The target is hydrogenase 2 maturation protease.

Target sequence: MERITVLGIGNILLQDEGFGVRVIEQLQQRYCFPANVQVLDGGTLGLELIRFITGTNKLMVIDAIDGGGAPGFFYRFAGSEAELYLQHQVSMHELGLKDVLATLTLLEKPVGEVIIMGVEPASLELGLALSAPVSAMVDRALLEIIAQLAVWQVEAGLNGTIKTGVY

Starting minibinder: DLNYRLYQIIKGLSGSLQRKLRAIFGQLFKAIESGDKAAYKKALEALIEAIKSDKDLSPAEKKSVAIKSYKLIMIAKQAQKLAQEAQ

Predicted starting complex, target first:
């Protein structure tokens, strides 16, 4: 059975920079997954992520993406689009995901498939709350994650308690 | 080790902010160790308020403190996760 990692990255103290982590938090609260699926809050761990994602066959990354779109614009990059994005990304974090993936390749443990999802940030100010346009996209990101897991033949279960609110 | 890392973050800050951050990180480390999610959230809110309300730091310096603080929080969470896995 393939190993799957759903990874959120970002800094939750800087509003929309925490989008990926906020989405992972909601994913963990609302759903349960088979043993071959790891849902990971990567925060701003950088290269320390290697120990958690080594052996992953399929990786889904959720982040805030500076793609030049309007605030809240949803991005999904797969295949060559994900590779191109990683090559040209100026990381909002000190170490980029590109460096983590390159290191895994050097260790002869490359990730087989990478999907990158995220939204254009509206605010990177100090604060815990997502901006309105980004907050509105949390549920969209959850649906996109679940849809992609279904493509990978993974069925997520619902947890018994579902929380509502602004993230 | 976490306390030394905290000292490195706060040692150049005002005495008032140092005292606030020491108390708040004490709450964060305890909440992380116990798994108390409500206490964790409350301590994060206190952290943001302490940094935002400071009168001596520039906005860029406030962001720098927030970046360093979150890195320490992630280190503490990682350490707790590894300790639990070793059990």
């Amino acid at each position: 059975m393939e190993r799957i990692t759903v990874l959120g990255i970002g800094n939750i103290l800087l509003q929309d920079e925490g989008f990926g982590v906020r989405v992972i938090e909601q994913l963990q609260q609302r759903y349960c997954f088979p043993a071959n699926v790891q849902v990971l809050d990567g925060g701003t761990l950088g290269l320390e992520l290697i120990r958690f994602i080594t052996g992953t066959n399929k990786l889904m990354v959720i982040d805030a993406i500076d793609g030049g779109g309007a605030p809240g614009f949803f991005y999904r990059f797969a295949g060559s689009e994900a590779e191109l994005y990683l090559q040209h990304q100026v990381s909002m974090h000190e170490l980029g995901l590109k460096d983590v993936l390159a290191t895994l390749t050097l260790l002869e443990k490359p990730v087989g498939e990478v999907i990158i999802m995220g939204v254009e940030p509206a605010s990177l100010e100090l604060g815990l709350a997502l901006s309105a346009p980004v907050s509105a996209m949390v549920d969209r990101a959850l649906l996109e994650i679940i849809a992609q897991l279904a493509v990978w033949q993974v069925e997520a279960g619902l947890n018994g308690t579902i929380k509502t609110g602004v993230y | 080790d976490l306390n030394y890392r905290l000292y490195q973050i706060i040692k150049g800050l005002s005495g008032s902010l140092q005292r606030k951050l020491r108390a708040i990180f004490g709450q964060l480390f305890k909440a992380i160790e116990s798994g108390d999610k409500a206490a964790y959230k409350k301590a994060l809110e206190a952290l943001i308020e302490a940094i935002k309300s400071d009168k001596d730091l520039s906005p860029a310096e406030k962001k720098s403190v927030a970046i360093k603080s979150y890195k320490l929080i992630m280190i503490a969470k990682q350490a707790q996760k590894l300790a639990q896995e070793a059990q």

All structures and binding outcomes here are computed predictions, with no experiment behind them.

## Mutant I51A/K52M/A66R

With binder mutations I51A, K52M and A66R, predicted affinity falls far below that of the starting design, the initial reference. Binder Ile51 and Lys52 originally rest against target Leu126, and Ala66 against target Leu13. The mutant cannot be placed reliably, so the cause is uncertain, although a charged arginine beside a leucine is a plausible liability.

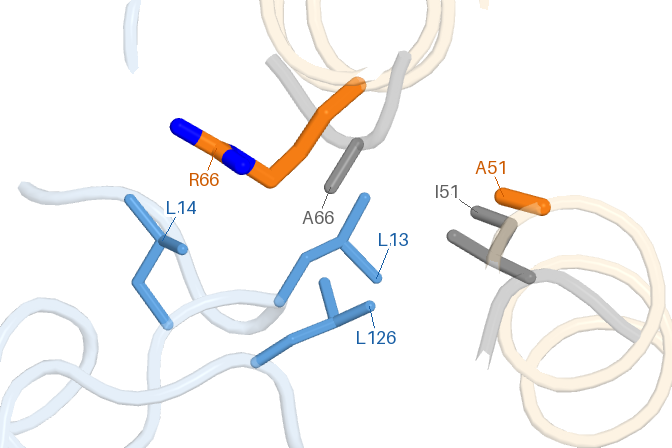
A66R and I51A near target Leu13, Leu14 and Leu126, with old side chains gray, new ones orange and target residues blue. Here and below, any dashes link polar atoms that lie close in one sampled model; only those that persist from model to model count as bonds in the text.

## Mutant I48F/Y70V/K81L

For I48F, Y70V and K81L, modelled binding deteriorates sharply. In the reference, Ile48 meets target Leu13 and the Leu126–Leu128 loop, Tyr70 spans target Asn11–Leu13 and Gly43–Thr44, and Lys81 lies against target Phe52. No dependable arrangement emerges for the mutant, perhaps because all these patches are disturbed at once.

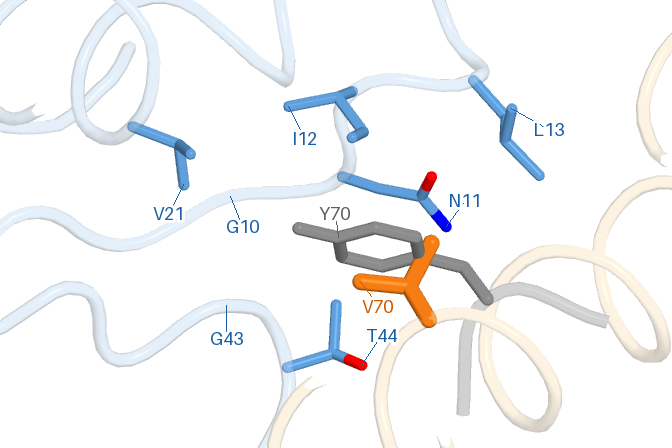
Y70V beside target Asn11, Ile12, Leu13, Gly43 and Thr44.

## Mutant K52E

In terms of binding, K52E is expected to leave the design on par with the reference. Glutamate touches target Leu126 as lysine does, suggesting that this contact depends on the side chain's carbon stem more than its charge.

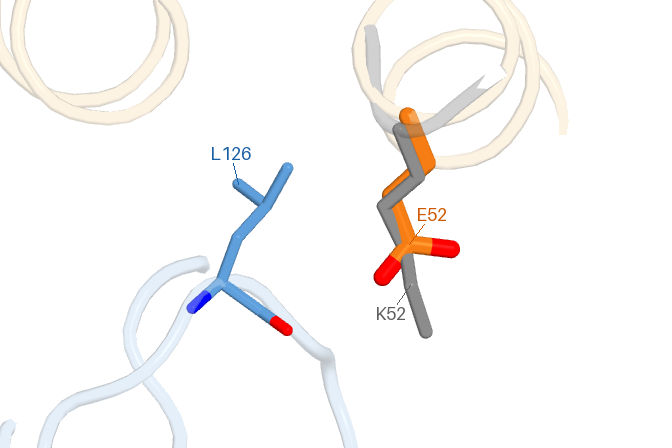
K52E next to target Leu126.

## Mutant Q78H

Q78H yields a binder predicted to grip the target about as firmly as the reference. Histidine keeps glutamine's contact with target Phe52, reaches target Leu45 and hydrogen-bonds to the backbone of target Asp41. These additions bring no evident benefit, and the starting design remains the reference.

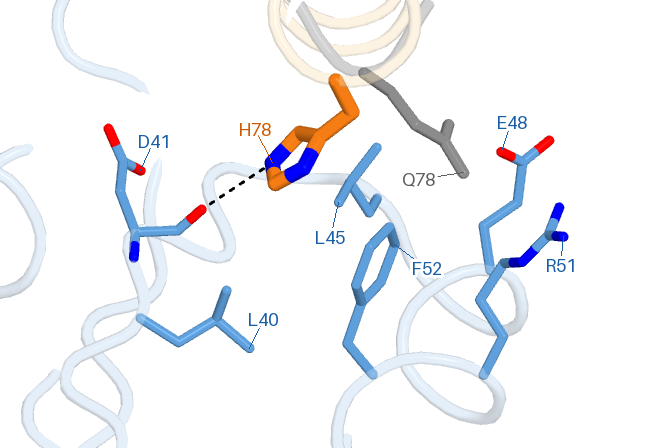
Q78H among target Asp41, Leu45 and Phe52.

## Mutant L44N/I75L/Q78G

Set against the reference, the mutant carrying L44N, I75L and Q78G is judged better in computed binding. Asn44 retains the contact with target Leu128, while Gly78 only grazes target Phe52, against which glutamine rests. Leu75 reaches target Glu48, whereas isoleucine has no steady partner. Binder Leu47 also gains target Leu13, and binder Met74 gains target Gly42. The helices may settle more snugly, but no single mutation can be credited. This mutant becomes the reference.

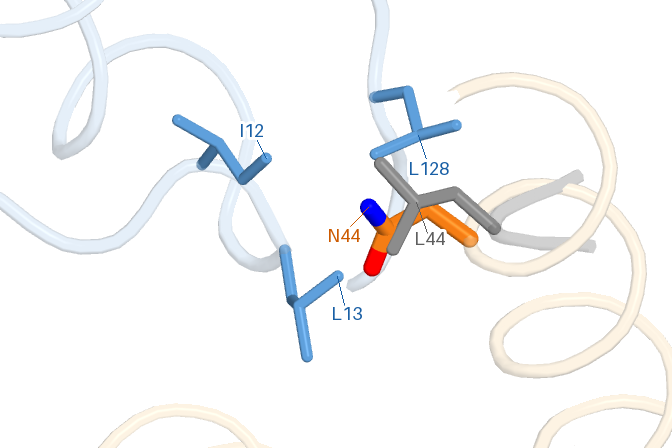
L44N near target Ile12, Leu13 and Leu128.

## Mutant K77R

K77R amounts to a neutral change in predicted binding. Arginine reproduces lysine's salt bridge with target Asp41, so either positive side chain appears to serve. Lysine is retained.

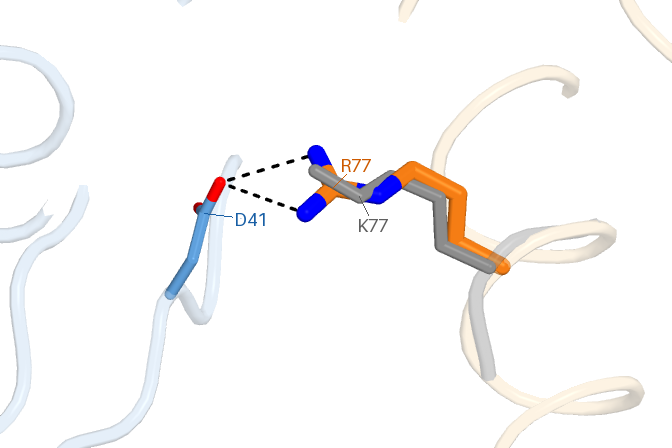
K77R beside target Asp41.

## Mutant I48N/A66S/K71L

With I48N, A66S and K71L, predicted affinity worsens greatly. In the reference, Ile48 and Ala66 share target Leu13, and Lys71 lies along target Leu45. The mutant docks differently: Asn48 hydrogen-bonds to the backbone of target Gly68, Ser66 meets target Phe73, and Leu71 meets target Phe77, Glu81, Leu84 and Tyr85. The polar replacements plausibly suit the original leucine patch poorly, while the new leucine may favor another surface.

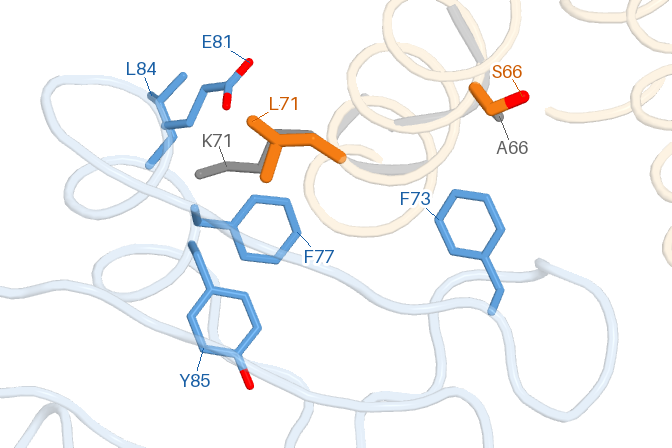
K71L and A66S near target Phe73, Phe77, Leu84 and Tyr85, with the old binder laid onto the new pose.

## Mutant Y40V/A66L/K71Q

For Y40V, A66L and K71Q, computed binding deteriorates severely. Leu66 extends beyond target Leu13 to Leu14 and Leu126, but Val40 loses tyrosine's faint contact with target Ile12. Gln71 gives up target Leu45 and merely brushes target Thr44 and His93. Binder Lys63 also loses its salt bridge with target Glu125, and binder Leu47 leaves target Leu13. These losses may outweigh the added packing.

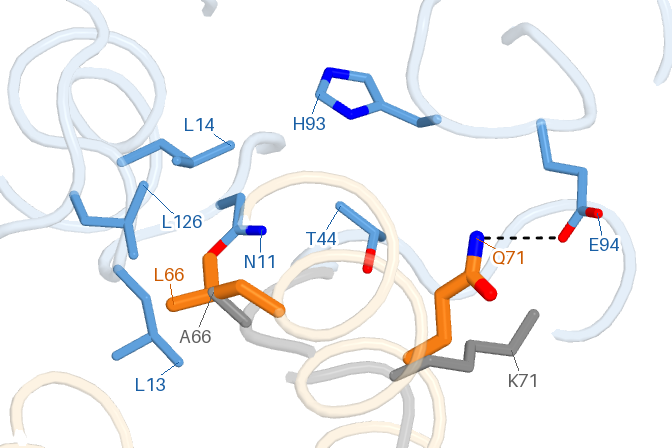
A66L and K71Q with target Leu13, Leu14, Thr44, His93 and Leu126.

## Mutant M74S

M74S is expected to make the design a better binder than the reference. Methionine spreads over target Asp41, Gly42, Gly43 and Leu45. Serine keeps the Leu45 contact and hydrogen-bonds to the backbone of target Thr44. Binder Lys71 gains a backbone hydrogen bond to the same threonine, although binder Ile67 loosens from target Leu14. A small polar side chain probably lets the helix approach the exposed backbone of this glycine-rich loop. M74S is carried into the reference.

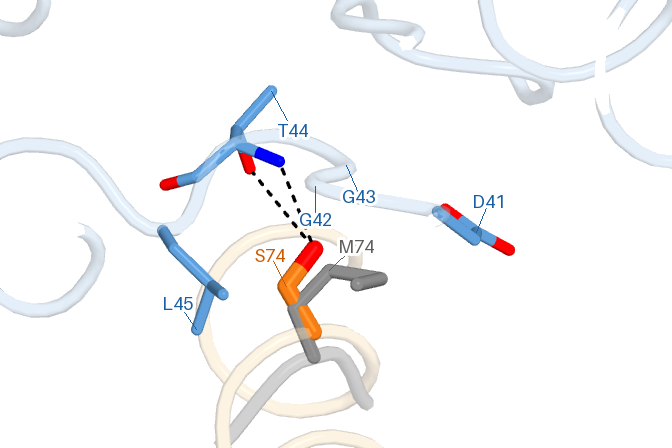
M74S against the target loop from Asp41 to Leu45.

## Mutant I48V/A66I/L75A

I48V, A66I and L75A yield a binder predicted to hold the target about as firmly as the reference. Val48 keeps target Leu13 but trades Gly127 and Leu128 for Leu126. Ile66 adds target Leu14 and Leu126. Ala75 scarcely reaches target Glu48, which now forms a salt bridge with binder Arg5. Gains and losses seem to balance, and the reference stands.

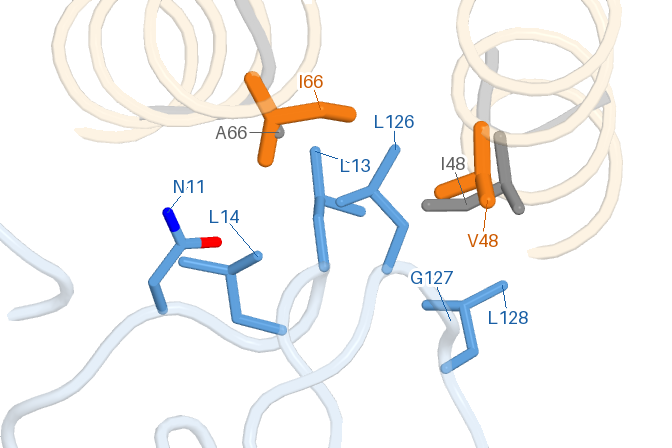
I48V and A66I among target Leu13, Leu14, Leu126 and Leu128.

## Mutant N44E/A66S/L82F

Compared with the reference, the mutant bearing N44E, A66S and L82F is judged worse in modelled binding. Glu44 keeps target Leu128 and adds Ile12, Ser66 stays on target Leu13, and Phe82 stays on target Arg51 and Phe52. Binder Glu45 loses target Leu128. These small shifts explain little, though a new charge and a hydroxyl beside nonpolar residues may be costly.

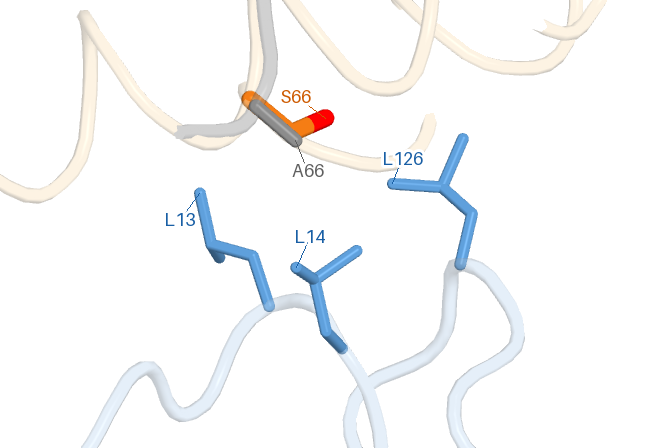
A66S near target Leu13, Leu14 and Leu126.

## Mutant I51M/I67L/K81I

Together, I51M, I67L and K81I are neutral for predicted binding. Met51 preserves the contact with target Leu126, Leu67 firms up a marginal one with target Leu14, and Ile81 keeps target Phe52 while losing Leu40. These sites appear to accept alternative nonpolar surfaces, but the mutations are not adopted.

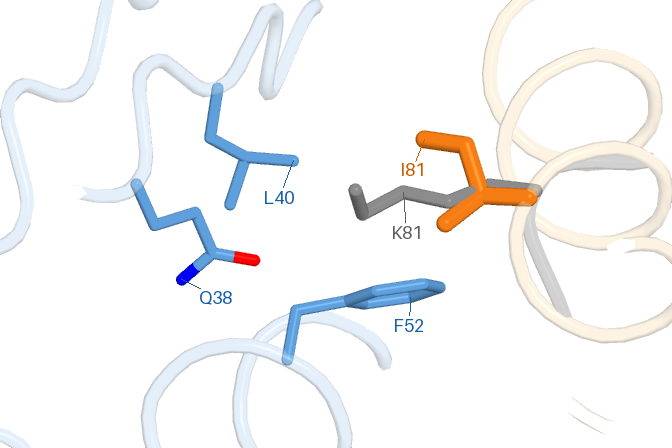
K81I with target Gln38, Leu40 and Phe52.

## Mutant Y70F

With Y70F, predicted affinity is maintained. Phenylalanine covers the same target residues as tyrosine, Asn11–Leu13 and Gly43–Thr44, and binder Lys71 gains a salt bridge with target Glu94. The ring therefore seems to matter more than its hydroxyl. The reference keeps tyrosine.

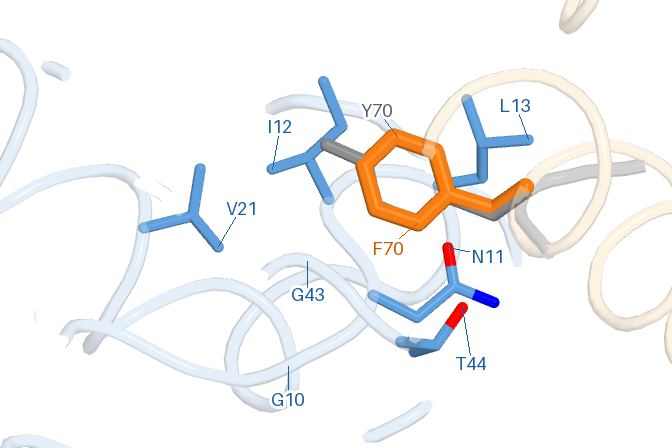
Y70F beside target Asn11, Ile12, Leu13, Gly43 and Thr44.

## Mutant Y70L/S74Q/G78W

For Y70L, S74Q and G78W, computed binding weakens relative to the reference. Leu70 no longer reaches target Ile12 and Leu13. Gln74 and Trp78 both hydrogen-bond to the backbone of target Asp41, and tryptophan packs much more widely than glycine, but the bonds from binder positions 71 and 74 to target Thr44 disappear. The new contacts apparently fail to compensate.

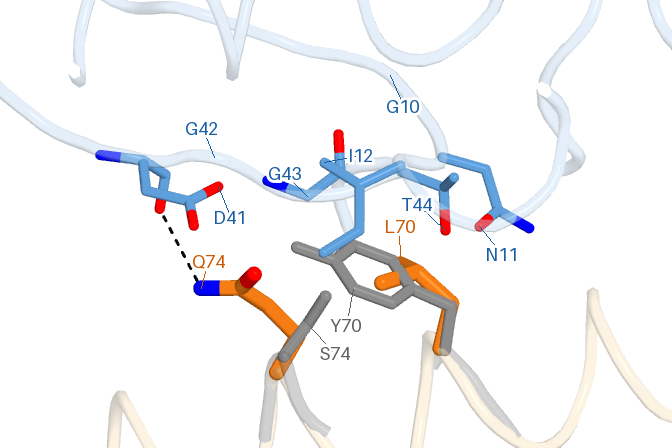
Y70L and S74Q near target Asn11, Ile12 and Asp41–Thr44.

## Mutant S74K/L75F/L82I

S74K, L75F and L82I are expected to leave binding far inferior to that of the reference. Lys74 forms a salt bridge and a backbone hydrogen bond with target Asp41, but binder Lys77 loses its own bridge, and the hydrogen bonds to target Thr44 vanish. Phe75 only skims target Glu48, and Ile82 lets go of target Arg51 and Phe52. The new lysine may simply displace an existing charge pair while packing erodes nearby.

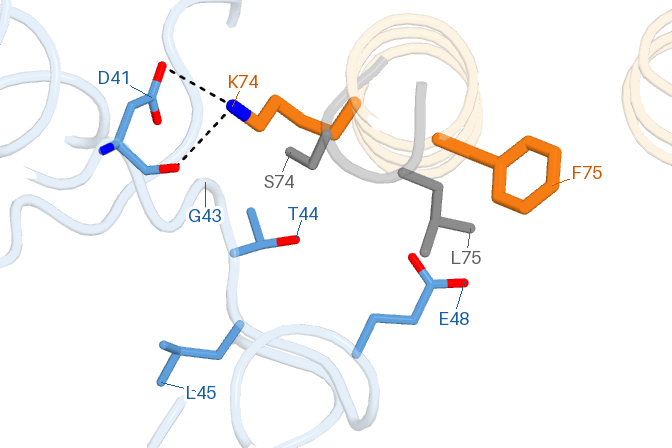
S74K and L75F with target Asp41, Thr44, Leu45 and Glu48.

## The resulting design

The best design carries L44N, M74S, I75L and Q78G. It is predicted to bind far better than the starting design, with a confidently modelled interface.

Final sequence: DLNYRLYQIIKGLSGSLQRKLRAIFGQLFKAIESGDKAAYKKANEALIEAIKSDKDLSPAEKKSVAIKSYKLISLAKGAQKLAQEAQ

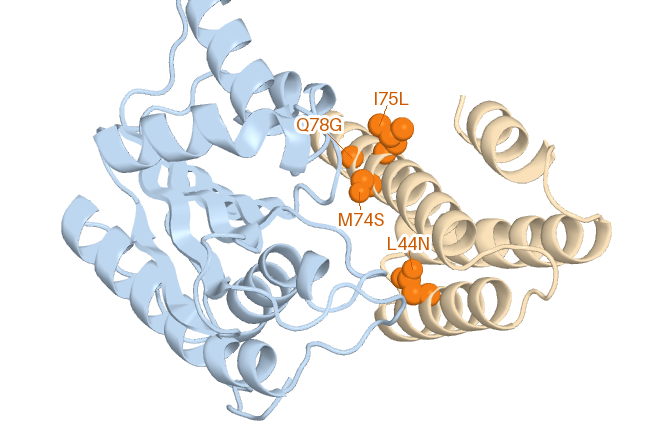
The final complex, with the target pale blue, the binder pale orange and side chains that differ from the start as orange spheres.

The predictions favor a binder whose third and fourth helices cover the target's leucine-rich loops. Binder positions 47, 48, 51 and 66 suit aliphatic side chains facing target Leu13, Leu126 and Leu128, with some latitude in size. Position 70 appears to need an aromatic ring, and position 74 does best with a small serine that hydrogen-bonds to target Thr44, the only gain isolated to a single mutation.

Around this core, the favored design keeps Lys63 near target Leu124 and Glu125, Lys71 on target Thr44 and Leu45, a positive residue at 77 opposite target Asp41, and Leu82 against target Arg51 and Phe52. Binder positions 52 and 78 seem more tolerant. The models argue against polar or charged residues at 48 and 66, loss of the ring at 70, and long side chains at 74, although most of this evidence comes from combined mutations.